# Reading an antibody interface with a DUF2442 protein, change by change

A glutamate on a beta strand sits at the heart of this site, where the starting antibody meets both its side chain and its backbone. It belongs to our target, a DUF2442 domain-containing protein from Betaproteobacteria, of which this sequence may be a single domain.

Target: MIWVTDAKALPGFCLWVRFSDNTEGEVDLKNFVANDPRPIVAALRDPAAFAAIRVEMDTVVWANGFDLAPEFLRAKARTHASA

Starting antibody Fv: VH: EVQLVESGGGLVQPGGSLRLSCAASGFTFSFHQMNWVRQAPGKGLEWVGEIGYYVFDYTTHYAESVKGRFTISRDDSKNSLYLQMNSLKTEDTAVYYCARLSKHKILSELKDYDKDPWGQGTTVTVSS VL: DIVMTQTPLSLSVTPGQPASISCKSSQSLVNSNGITLLNWVLQKPGQSPQRLIYEVSNRASGVPDRFSGSGSGTDFTLKISRVEAEDVGVYYCMQLYGPPTFGQGTKLEIK

A model of the two together, with the target as the first chain:
């Protein structure tokens, strides 16, 4: 089972995430945040709101209560192409 | 493919200065903490220092034997690592290696993890 | 500083015979995720060092399966099931839990 152990917000609606198996990666959420219709996600289009994250219950949680599953973050980090 | 190449070694007198460079290729340099390791003639490996990557604000750490005299820097736009050596002593005579000593795997570059490179080394001789 | 102690410091082996190198750390090398940050590095004569084993037991790319690593916490072992002439060199254990430190090295020679 894989869980999130550390995370930081990066510029451009991106995260750096470290996982319990000693792996890490960048997660590009620009399109996800821009295109998801849920109001709780739309609130994250404000850069200050997007940057307000913490690691809680083994995953990334935003101050507004939104969270993303470790599996989702890991899949995005695995396929991330460096810009 | 994955490669590190040191340069800038030479003969210098005690008290002198020298700047070493390390050119990286074949991997995403900016994602990695980088290290300098040295080896005095006939001796074992000695870690010199490290520099973190952008997530950790490029924080540096040094072996006590070089602290205050050596400075590690990097330029991610040039895929380059540097070691500025000041106030050199005869005991600094060594082959200097740059090395990627990975503590973690980069998910988008898992194939690269098995290739933690060391450079060929550059020789620094501190002698009167 | 985490002190890494290797034994023996020199090893002379008949080709085809096994070899074993011990490495002991002054403290646990297990991080908060249960990953043990102990590597083995080989420096062949006239060459730069190269990674042999990472995270105790994983062989680096191109390393033959006659090399195996084991151990836990503070006590680690590198084994070569059948030593070959190309295996000569100096073997170092190295920890990456804190600022990197190396064992003294074990020189492997063919008898």
């Amino acid at each position: 089972m894989i869980w999130v152990t550390d995370a930081k917000a990066l510029p451009g609606f991106c995260l750096w995430v470290r996982f319990s198996d000693n792996t890490e990666g960048e997660v590009d959420l620009k399109n996800f945040v821009a295109n998801d219709p849920r109001p709780i996600v739309a609130a994250l289009r404000d850069p200050a709101a997007f940057a307000a994250i913490r690691v809680e219950m083994d995953t990334v949680v935003w101050a507004n209560g939104f969270d993303l599953a470790p599996e989702f973050l890991r899949a995005k980090a695995r396929t991330h192409a460096s810009a | 493919e994955v490669q590190l190449v040191e340069s800038g070694g030479g003969l210098v007198q005690p008290g002198g200065s020298l700047r070493l460079s390390c050119a990286a290729s074949g991997f995403t340099f900016s994602f990695h903490q980088m290290n300098w390791v040295r080896q005095a003639p006939g001796k074992g490996l000695e870690w010199v220092g490290e520099i973190g990557y952008y997530v950790f604000d490029y924080t540096t750490h040094y072996a006590e034997s070089v602290k205050g005299r050596f400075t590690i820097s990097r330029d991610d736009s040039k895929n380059s690592l540097y070691l500025q050596m000041n106030s050199l002593k005869t005991e600094d005579t060594a082959v200097y290696y740059c090395a990627r000593l990975s503590k973690h795997k980069i998910l988008s570059e898992l194939k690269d993890y098995d290739k933690d490179p060391w450079g060929q080394g550059t020789t620094v001789t501190v002698s009167s | 500083d985490i002190v890494m102690t290797q034994t023996p410091l020199s090893l002379s082996v008949t080709p085809g015979q096994p070899a074993s190198i011990s490495c002991k750390s002054s403290q646990s090398l297990v991080n908060s995720n249960g990953i043990t940050l102990l590597n083995w590095v080989l420096q062949k004569p006239g060459q730069s060092p190269q990674r042999l084993i990472y995270e105790v037991s994983n062989r680096a790319s191109g390393v033959p399966d006659r090399f195996s690593g084991s151990g836990s916490g503070t006590d680690f072992t590198l084994k070569i099931s059948r030593v070959e002439a190309e295996d000569v060199g100096v073997y170092y254990c190295m920890q990456l839990y804190g600022p990197p430190t190396f064992g003294q090295g074990t020189k492997l020679e063919i008898k």

Every structure and binding effect here is computed, and none has been tested experimentally. The prefixes H: and L: mark the antibody's heavy and light chains, and unprefixed residues are the target's. Numbering is sequential along each chain. Each variant is built on the best design so far, called the parent.

## 1. H:K103N + L:I35L

H:Lys103 in CDR-H3 makes a backbone hydrogen bond to Asn22, and L:Ile35 in CDR-L1 rests against the same residue. Is binding gained or reduced with H:K103N + L:I35L?

Prediction: Greatly reduced.

No reliable pose emerges, so there are no new contacts to explain the loss. Either change could disturb the fit around Asn22.

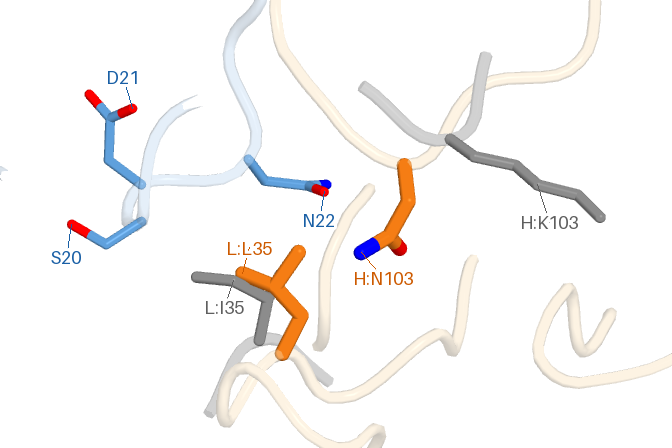
H:K103N + L:I35L laid onto the parent's pose, with old side chains gray, new ones orange, and the target's Ser20, Asp21 and Asn22 blue. The close-ups each come from a single predicted structure, whose polar contacts are dashed; the text follows the consensus of the predictions, so the two can differ.

## 2. H:H104Y + H:K105Y

In CDR-H3, H:His104 lies against Asn22 and Glu24, while H:Lys105 pairs its backbone with theirs and touches Thr23. Which binds more tightly, the parent or H:H104Y + H:K105Y?

Prediction: The parent, by a wide margin.

The variant cannot be placed with confidence. Adjacent tyrosines may crowd a stretch that has to lie close to the target's strand.

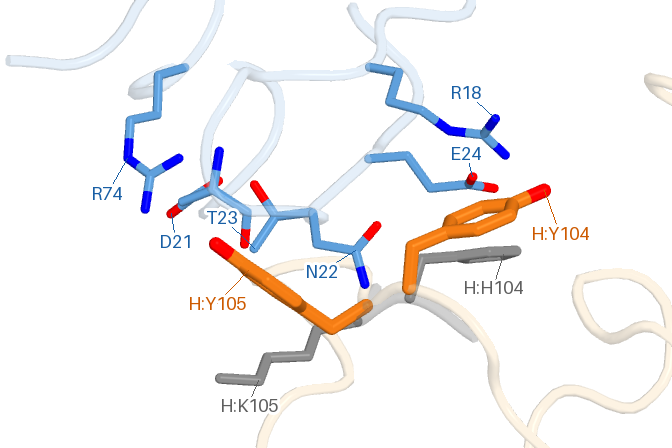
H:H104Y + H:K105Y laid onto the parent's pose near Arg18, Asn22, Thr23 and Glu24.

## 3. H:H104Y + H:L107I

H:His104 touches Asn22 and Glu24. H:Leu107 bonds backbone to backbone with Glu24 and nestles between strand residues (Phe19, Thr23, Glu24) and a helix (Arg74, Ala77, Arg78). In what direction, if any, does H:H104Y + H:L107I move binding?

Prediction: Upward. Both changes carry forward.

H:Tyr104 keeps the histidine's contacts and also leans on Arg18 and hydrogen-bonds to it. H:Ile107 keeps leucine's partners, and H:Tyr53 gains a hydrogen bond to Trp16. Tyrosine's longer reach is a plausible explanation, though this pair does not isolate it.

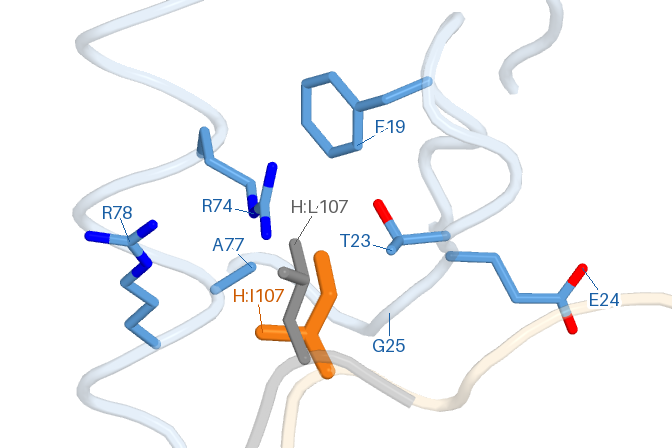
H:L107I among Phe19, Thr23, Glu24, Arg74, Ala77 and Arg78.

## 4. H:I107V

H:Ile107 now occupies that pocket between strand and helix. If we trim it with H:I107V, do we lose affinity?

Prediction: No, affinity is about the same. The parent stays.

Valine holds the same contacts, including the backbone bond to Glu24. The pocket seems to tolerate a slightly smaller hydrophobic side chain.

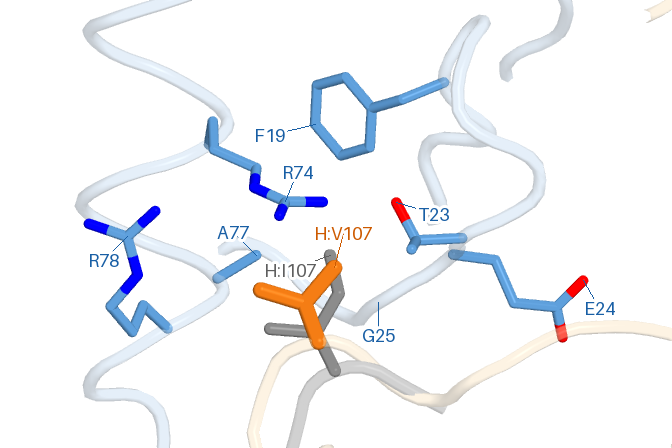
H:I107V beside Phe19, Thr23, Glu24, Arg74, Ala77 and Arg78.

## 5. H:F31S + H:I106N

In this parent, H:Phe31 of CDR-H1 rests on Glu26, and H:Ile106 of CDR-H3 on Glu24. Does H:F31S + H:I106N make a better or a worse binder?

Prediction: A much worse binder.

H:Ser31 finds no lasting contact, H:Asn106 only grazes Glu24, and H:Ile107 loses Arg74. The small polar replacements probably cover less of the strand, but their separate effects are unknown.

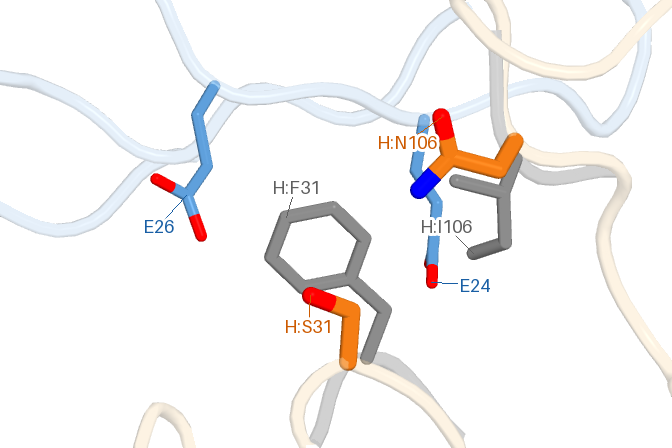
H:F31S + H:I106N with Glu24 and Glu26.

## 6. H:I106H + H:I107L

H:Ile106 touches only Glu24, while H:Ile107 sits in the neighboring pocket. Before H:I106H + H:I107L goes on an order sheet, does it hurt binding?

Prediction: No, it helps. This becomes the parent.

H:His106 stretches along Glu24 and Gly25 and hydrogen-bonds to Glu26. H:Leu107 keeps the backbone bond but lacks the Arg74 and Ala77 contacts, and H:Tyr53 loses its bond to Trp16. Histidine may suit this acidic stretch by combining a flat surface with a hydrogen-bond donor, although both changes could contribute.

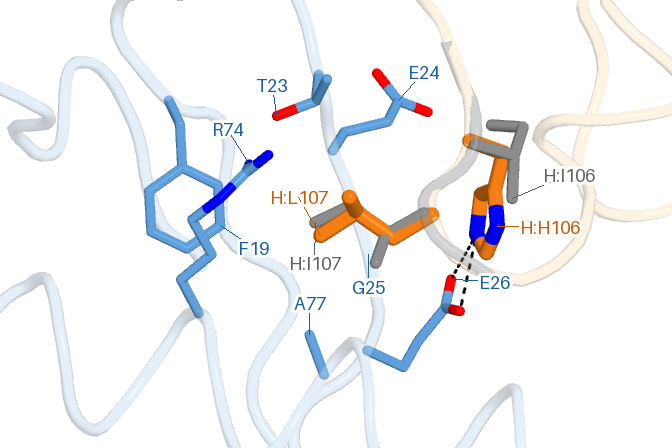
H:I106H + H:I107L near Phe19, Thr23, Glu24, Gly25 and Glu26.

## 7. H:F31H

H:Phe31 still lies against Glu26. Is binding gained or reduced with H:F31H?

Prediction: Neither; it is essentially unchanged, and phenylalanine stays.

Histidine touches Glu26 too. H:Tyr53 regains its Trp16 bond, while H:Ser108 loses contact with Ala81. Either ring appears adequate here.

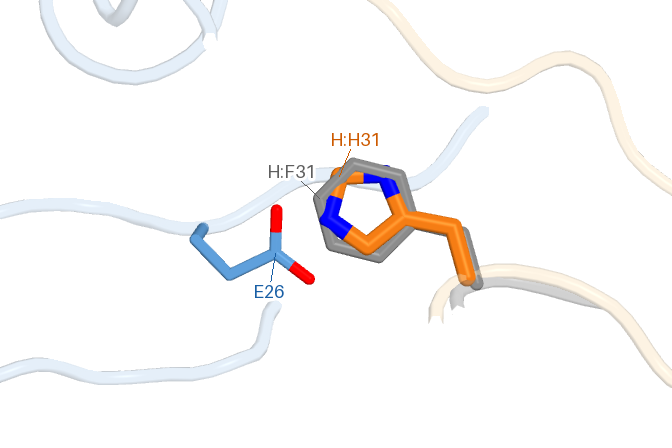
H:F31H next to Glu26.

## 8. H:L107Q

H:Leu107 contacts Phe19, Thr23, Glu24 and Arg78. Compare H:L107Q with the parent: which binds more tightly?

Prediction: The parent, by far.

Glutamine keeps the backbone bond to Glu24, but the packing disappears and the pose shifts. A polar amide is probably a poor match for a pocket lined by an aromatic ring and the carbon portions of nearby side chains.

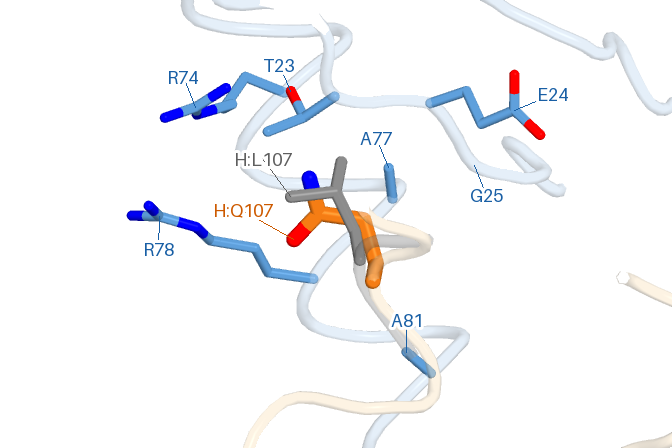
H:L107Q with Thr23, Glu24, Arg74, Ala77 and Arg78.

## 9. H:K105D

H:Lys105 pairs with Asn22 and Glu24 through backbone hydrogen bonds. Which way, if any, does H:K105D move binding?

Prediction: Sharply downward.

Without a dependable pose, contacts cannot tell us why. Aspartate brings negative charge toward an already acidic strand and is poorly suited to extended backbone geometry, so it may undermine the pairing.

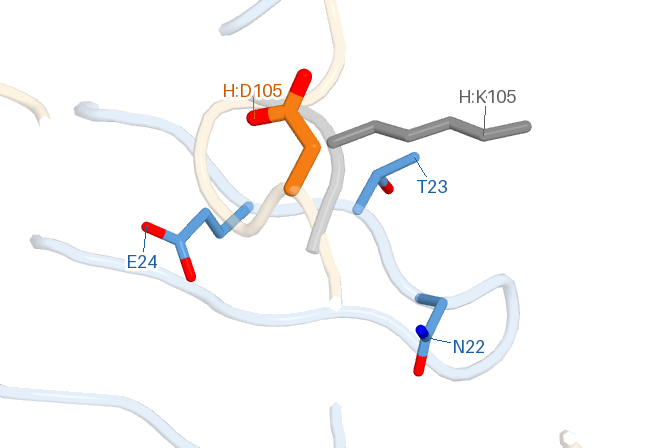
H:K105D laid onto the parent's pose beside Asn22, Thr23 and Glu24.

## 10. L:N31Q

L:Asn31 in CDR-L1 hydrogen-bonds to Asn22 in the parent. If we make L:N31Q, do we lose affinity?

Prediction: No, we gain it. The change carries forward.

Glutamine keeps that bond, and L:Ile35 picks up a contact with Asp21. The extra methylene may let the amide reach its partner while the loop settles more comfortably.

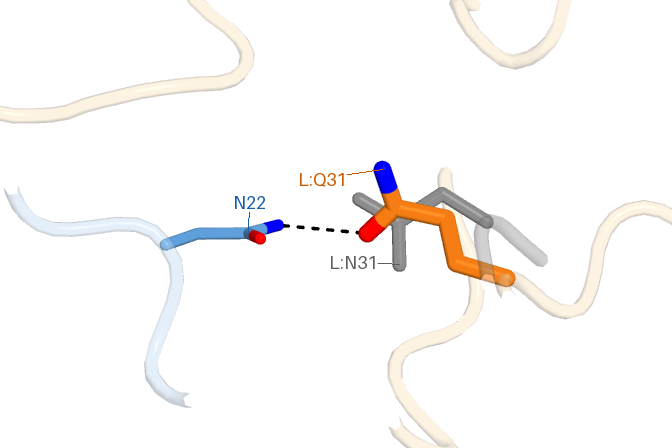
L:N31Q next to Asn22.

## 11. H:V55A + H:S108G

H:Val55 in CDR-H2 sits against Lys8 and Trp16, and H:Ser108 in CDR-H3 touches Ala81. Is the binder better or worse with H:V55A + H:S108G?

Prediction: Far worse.

The antibody relocates. H:Ala55 meets Phe32 and Phe72 and makes a backbone bond to Lys76, while H:Gly108 pairs with the backbone of Asp67. CDR-H2 loses contacts with Arg18, Leu10 and Lys8. Reduced hydrophobic bulk, a more flexible CDR-H3, or both may destabilize the original pose.

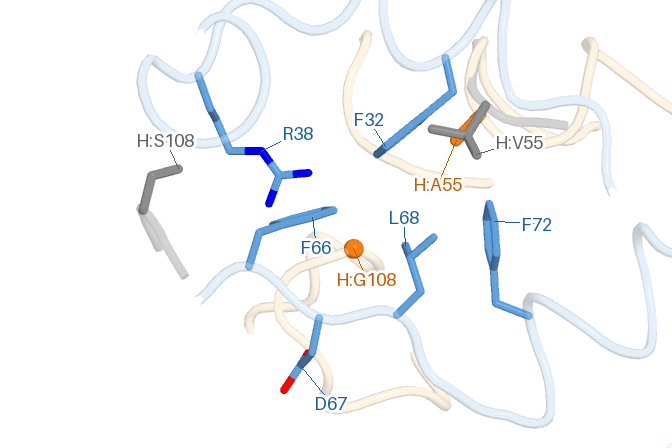
H:V55A + H:S108G near Phe32, Asp67 and Phe72, with the parent laid onto the new pose.

## 12. H:F56V + L:N33L

H:Phe56 in CDR-H2 covers Lys8 and Trp16. L:Asn33 in CDR-L1 touches Ser20 and hydrogen-bonds to its backbone and to Asn22. Before ordering H:F56V + L:N33L, should we expect it to hurt binding?

Prediction: Yes, binding suffers badly.

H:Val56 only brushes Lys8, and L:Leu33 rests on Thr5 instead of its old partners. H:Val55 gains a backbone bond to Lys8, which apparently cannot offset removing an aromatic surface and a hydrogen-bonding amide together.

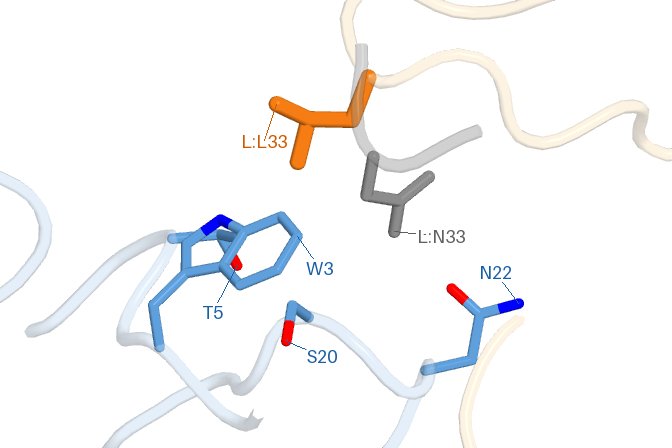
L:N33L with Trp3, Thr5, Ser20 and Asn22.

## 13. H:F31K + L:Q31T

H:Phe31 now just skims Glu24 and Glu26, while L:Gln31 hydrogen-bonds to Asn22. Is binding gained or reduced with H:F31K + L:Q31T?

Prediction: Greatly reduced.

Despite its charge, H:Lys31 hardly engages the glutamates, and L:Thr31 has no stable partner. L:Asn33 loses its bonds to Ser20 and Asn22, and H:Tyr53 trades Arg18 for Trp16. H:Tyr104 gains contact with Glu24 and H:Leu107 with Phe19. Threonine may be too short to support the light chain's polar network, though lysine could share the blame.

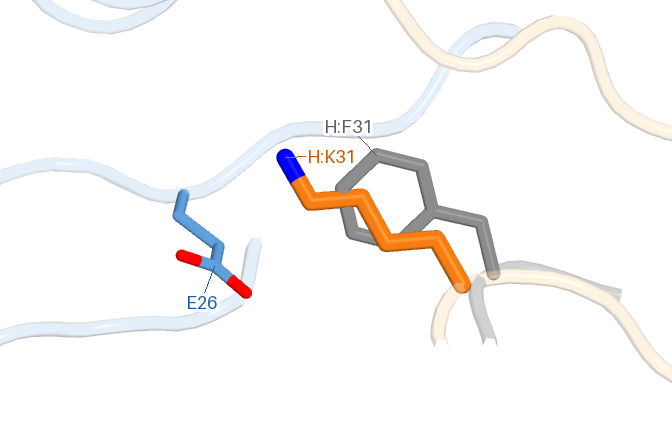
H:F31K beside Glu26.

## 14. H:L107I

H:Leu107 currently contacts Thr23, Glu24, Ala77 and Arg78. Which binds more tightly, H:L107I or the parent?

Prediction: Neither; they look equivalent, and leucine stays.

Isoleucine keeps the backbone bond and touches Glu24 and Arg78, while H:Tyr53 adds packing against Glu24. This neutral swap suggests that H:Tyr104 and H:His106 drive the gains in variants 3 and 6, although the backgrounds differ.

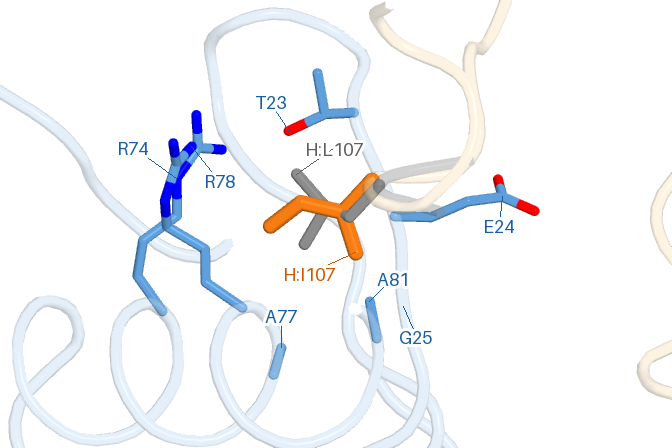
H:L107I near Thr23, Glu24, Ala77 and Arg78.

## 15. H:Y54R + H:H106N

H:Tyr54 in CDR-H2 leans on Leu10, and H:His106 lies along Glu24, Gly25 and Glu26. Both hydrogen-bond to Glu26. In what direction, if any, does H:Y54R + H:H106N move binding?

Prediction: Steeply downward.

H:Arg54 forms a salt bridge with Glu26 but leaves Leu10, and H:Asn106 scarcely reaches Glu24. The pose shifts, separating H:Tyr53 from Arg18 and L:Asn33 from Ser20. Charge pairing seems unable to replace the fit of the rings.

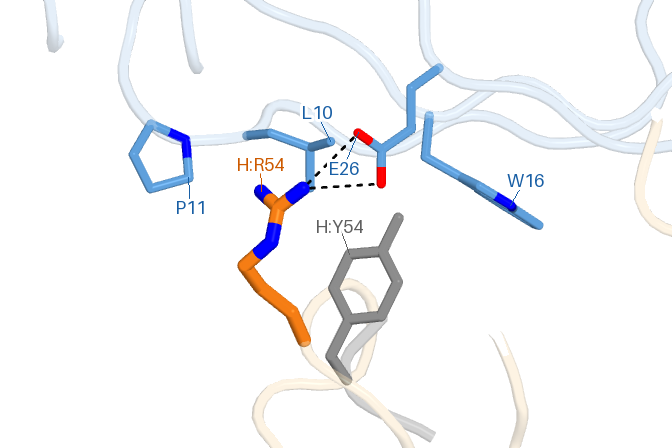
H:Y54R with Leu10, Pro11, Trp16 and Glu26.

## 16. H:Y53W + H:H106I

H:Tyr53 in CDR-H2 hydrogen-bonds to Arg18 and Glu24, and H:His106 spans Glu24 to Glu26. If we make H:Y53W + H:H106I, do we lose affinity?

Prediction: Yes, affinity falls.

H:Trp53 rests against Trp16 and Glu24, and H:Ile106 against Glu24 alone. H:Tyr104 gains Glu24 and H:Leu107 gains Phe19, while H:Ser108 loses Ala81. Both changes give up hydrogen bonds, which probably outweighs the added packing.

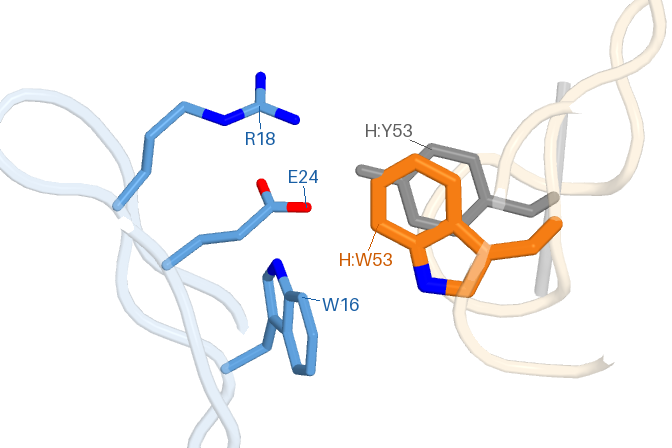
H:Y53W beside Trp16, Arg18 and Glu24.

## What this target wants

The best design carries H:H104Y + H:I106H + L:N31Q. It is predicted to bind far better than the start, with a confidently modeled interface.

Final design: VH: EVQLVESGGGLVQPGGSLRLSCAASGFTFSFHQMNWVRQAPGKGLEWVGEIGYYVFDYTTHYAESVKGRFTISRDDSKNSLYLQMNSLKTEDTAVYYCARLSKYKHLSELKDYDKDPWGQGTTVTVSS VL: DIVMTQTPLSLSVTPGQPASISCKSSQSLVQSNGITLLNWVLQKPGQSPQRLIYEVSNRASGVPDRFSGSGSGTDFTLKISRVEAEDVGVYYCMQLYGPPTFGQGTKLEIK

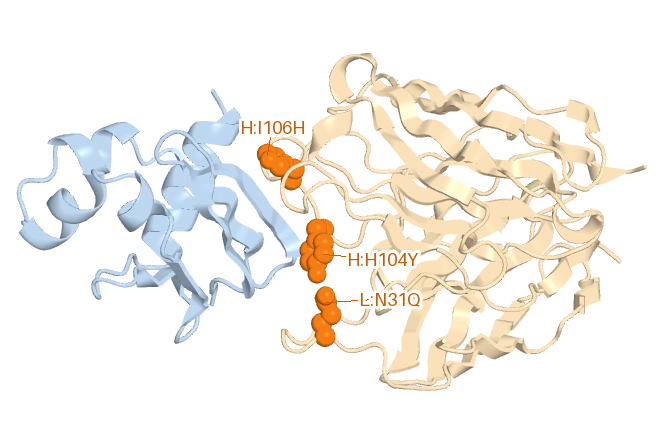
The final complex, with the target pale blue, the binder pale orange, and side chains that differ from the start as orange spheres.

The predictions favor a CDR-H3 that pairs its backbone with Asn22 and Glu24 through H:Lys105 and H:Leu107. Along it, they favor rings with polar groups: H:Tyr104 against Arg18 and H:His106 reaching Glu26. H:107 needs an aliphatic side chain, with leucine, isoleucine and valine all looking workable.

On one flank, the favored CDR-H2 keeps H:Tyr53 and H:Tyr54 for hydrogen bonds, with hydrophobic H:Val55 and H:Phe56 over Lys8 and Trp16. On the other, the amides of L:Gln31 and L:Asn33 engage Asn22, with L:Ile35 alongside.

The clearest predicted liabilities are glutamine at H:107 and aspartate at H:105, each tested alone. Paired changes also warn, less directly, against asparagine at H:106, tyrosine at H:105, shrinking the hydrophobic residues of CDR-H2, and removing the light chain's contacting amides.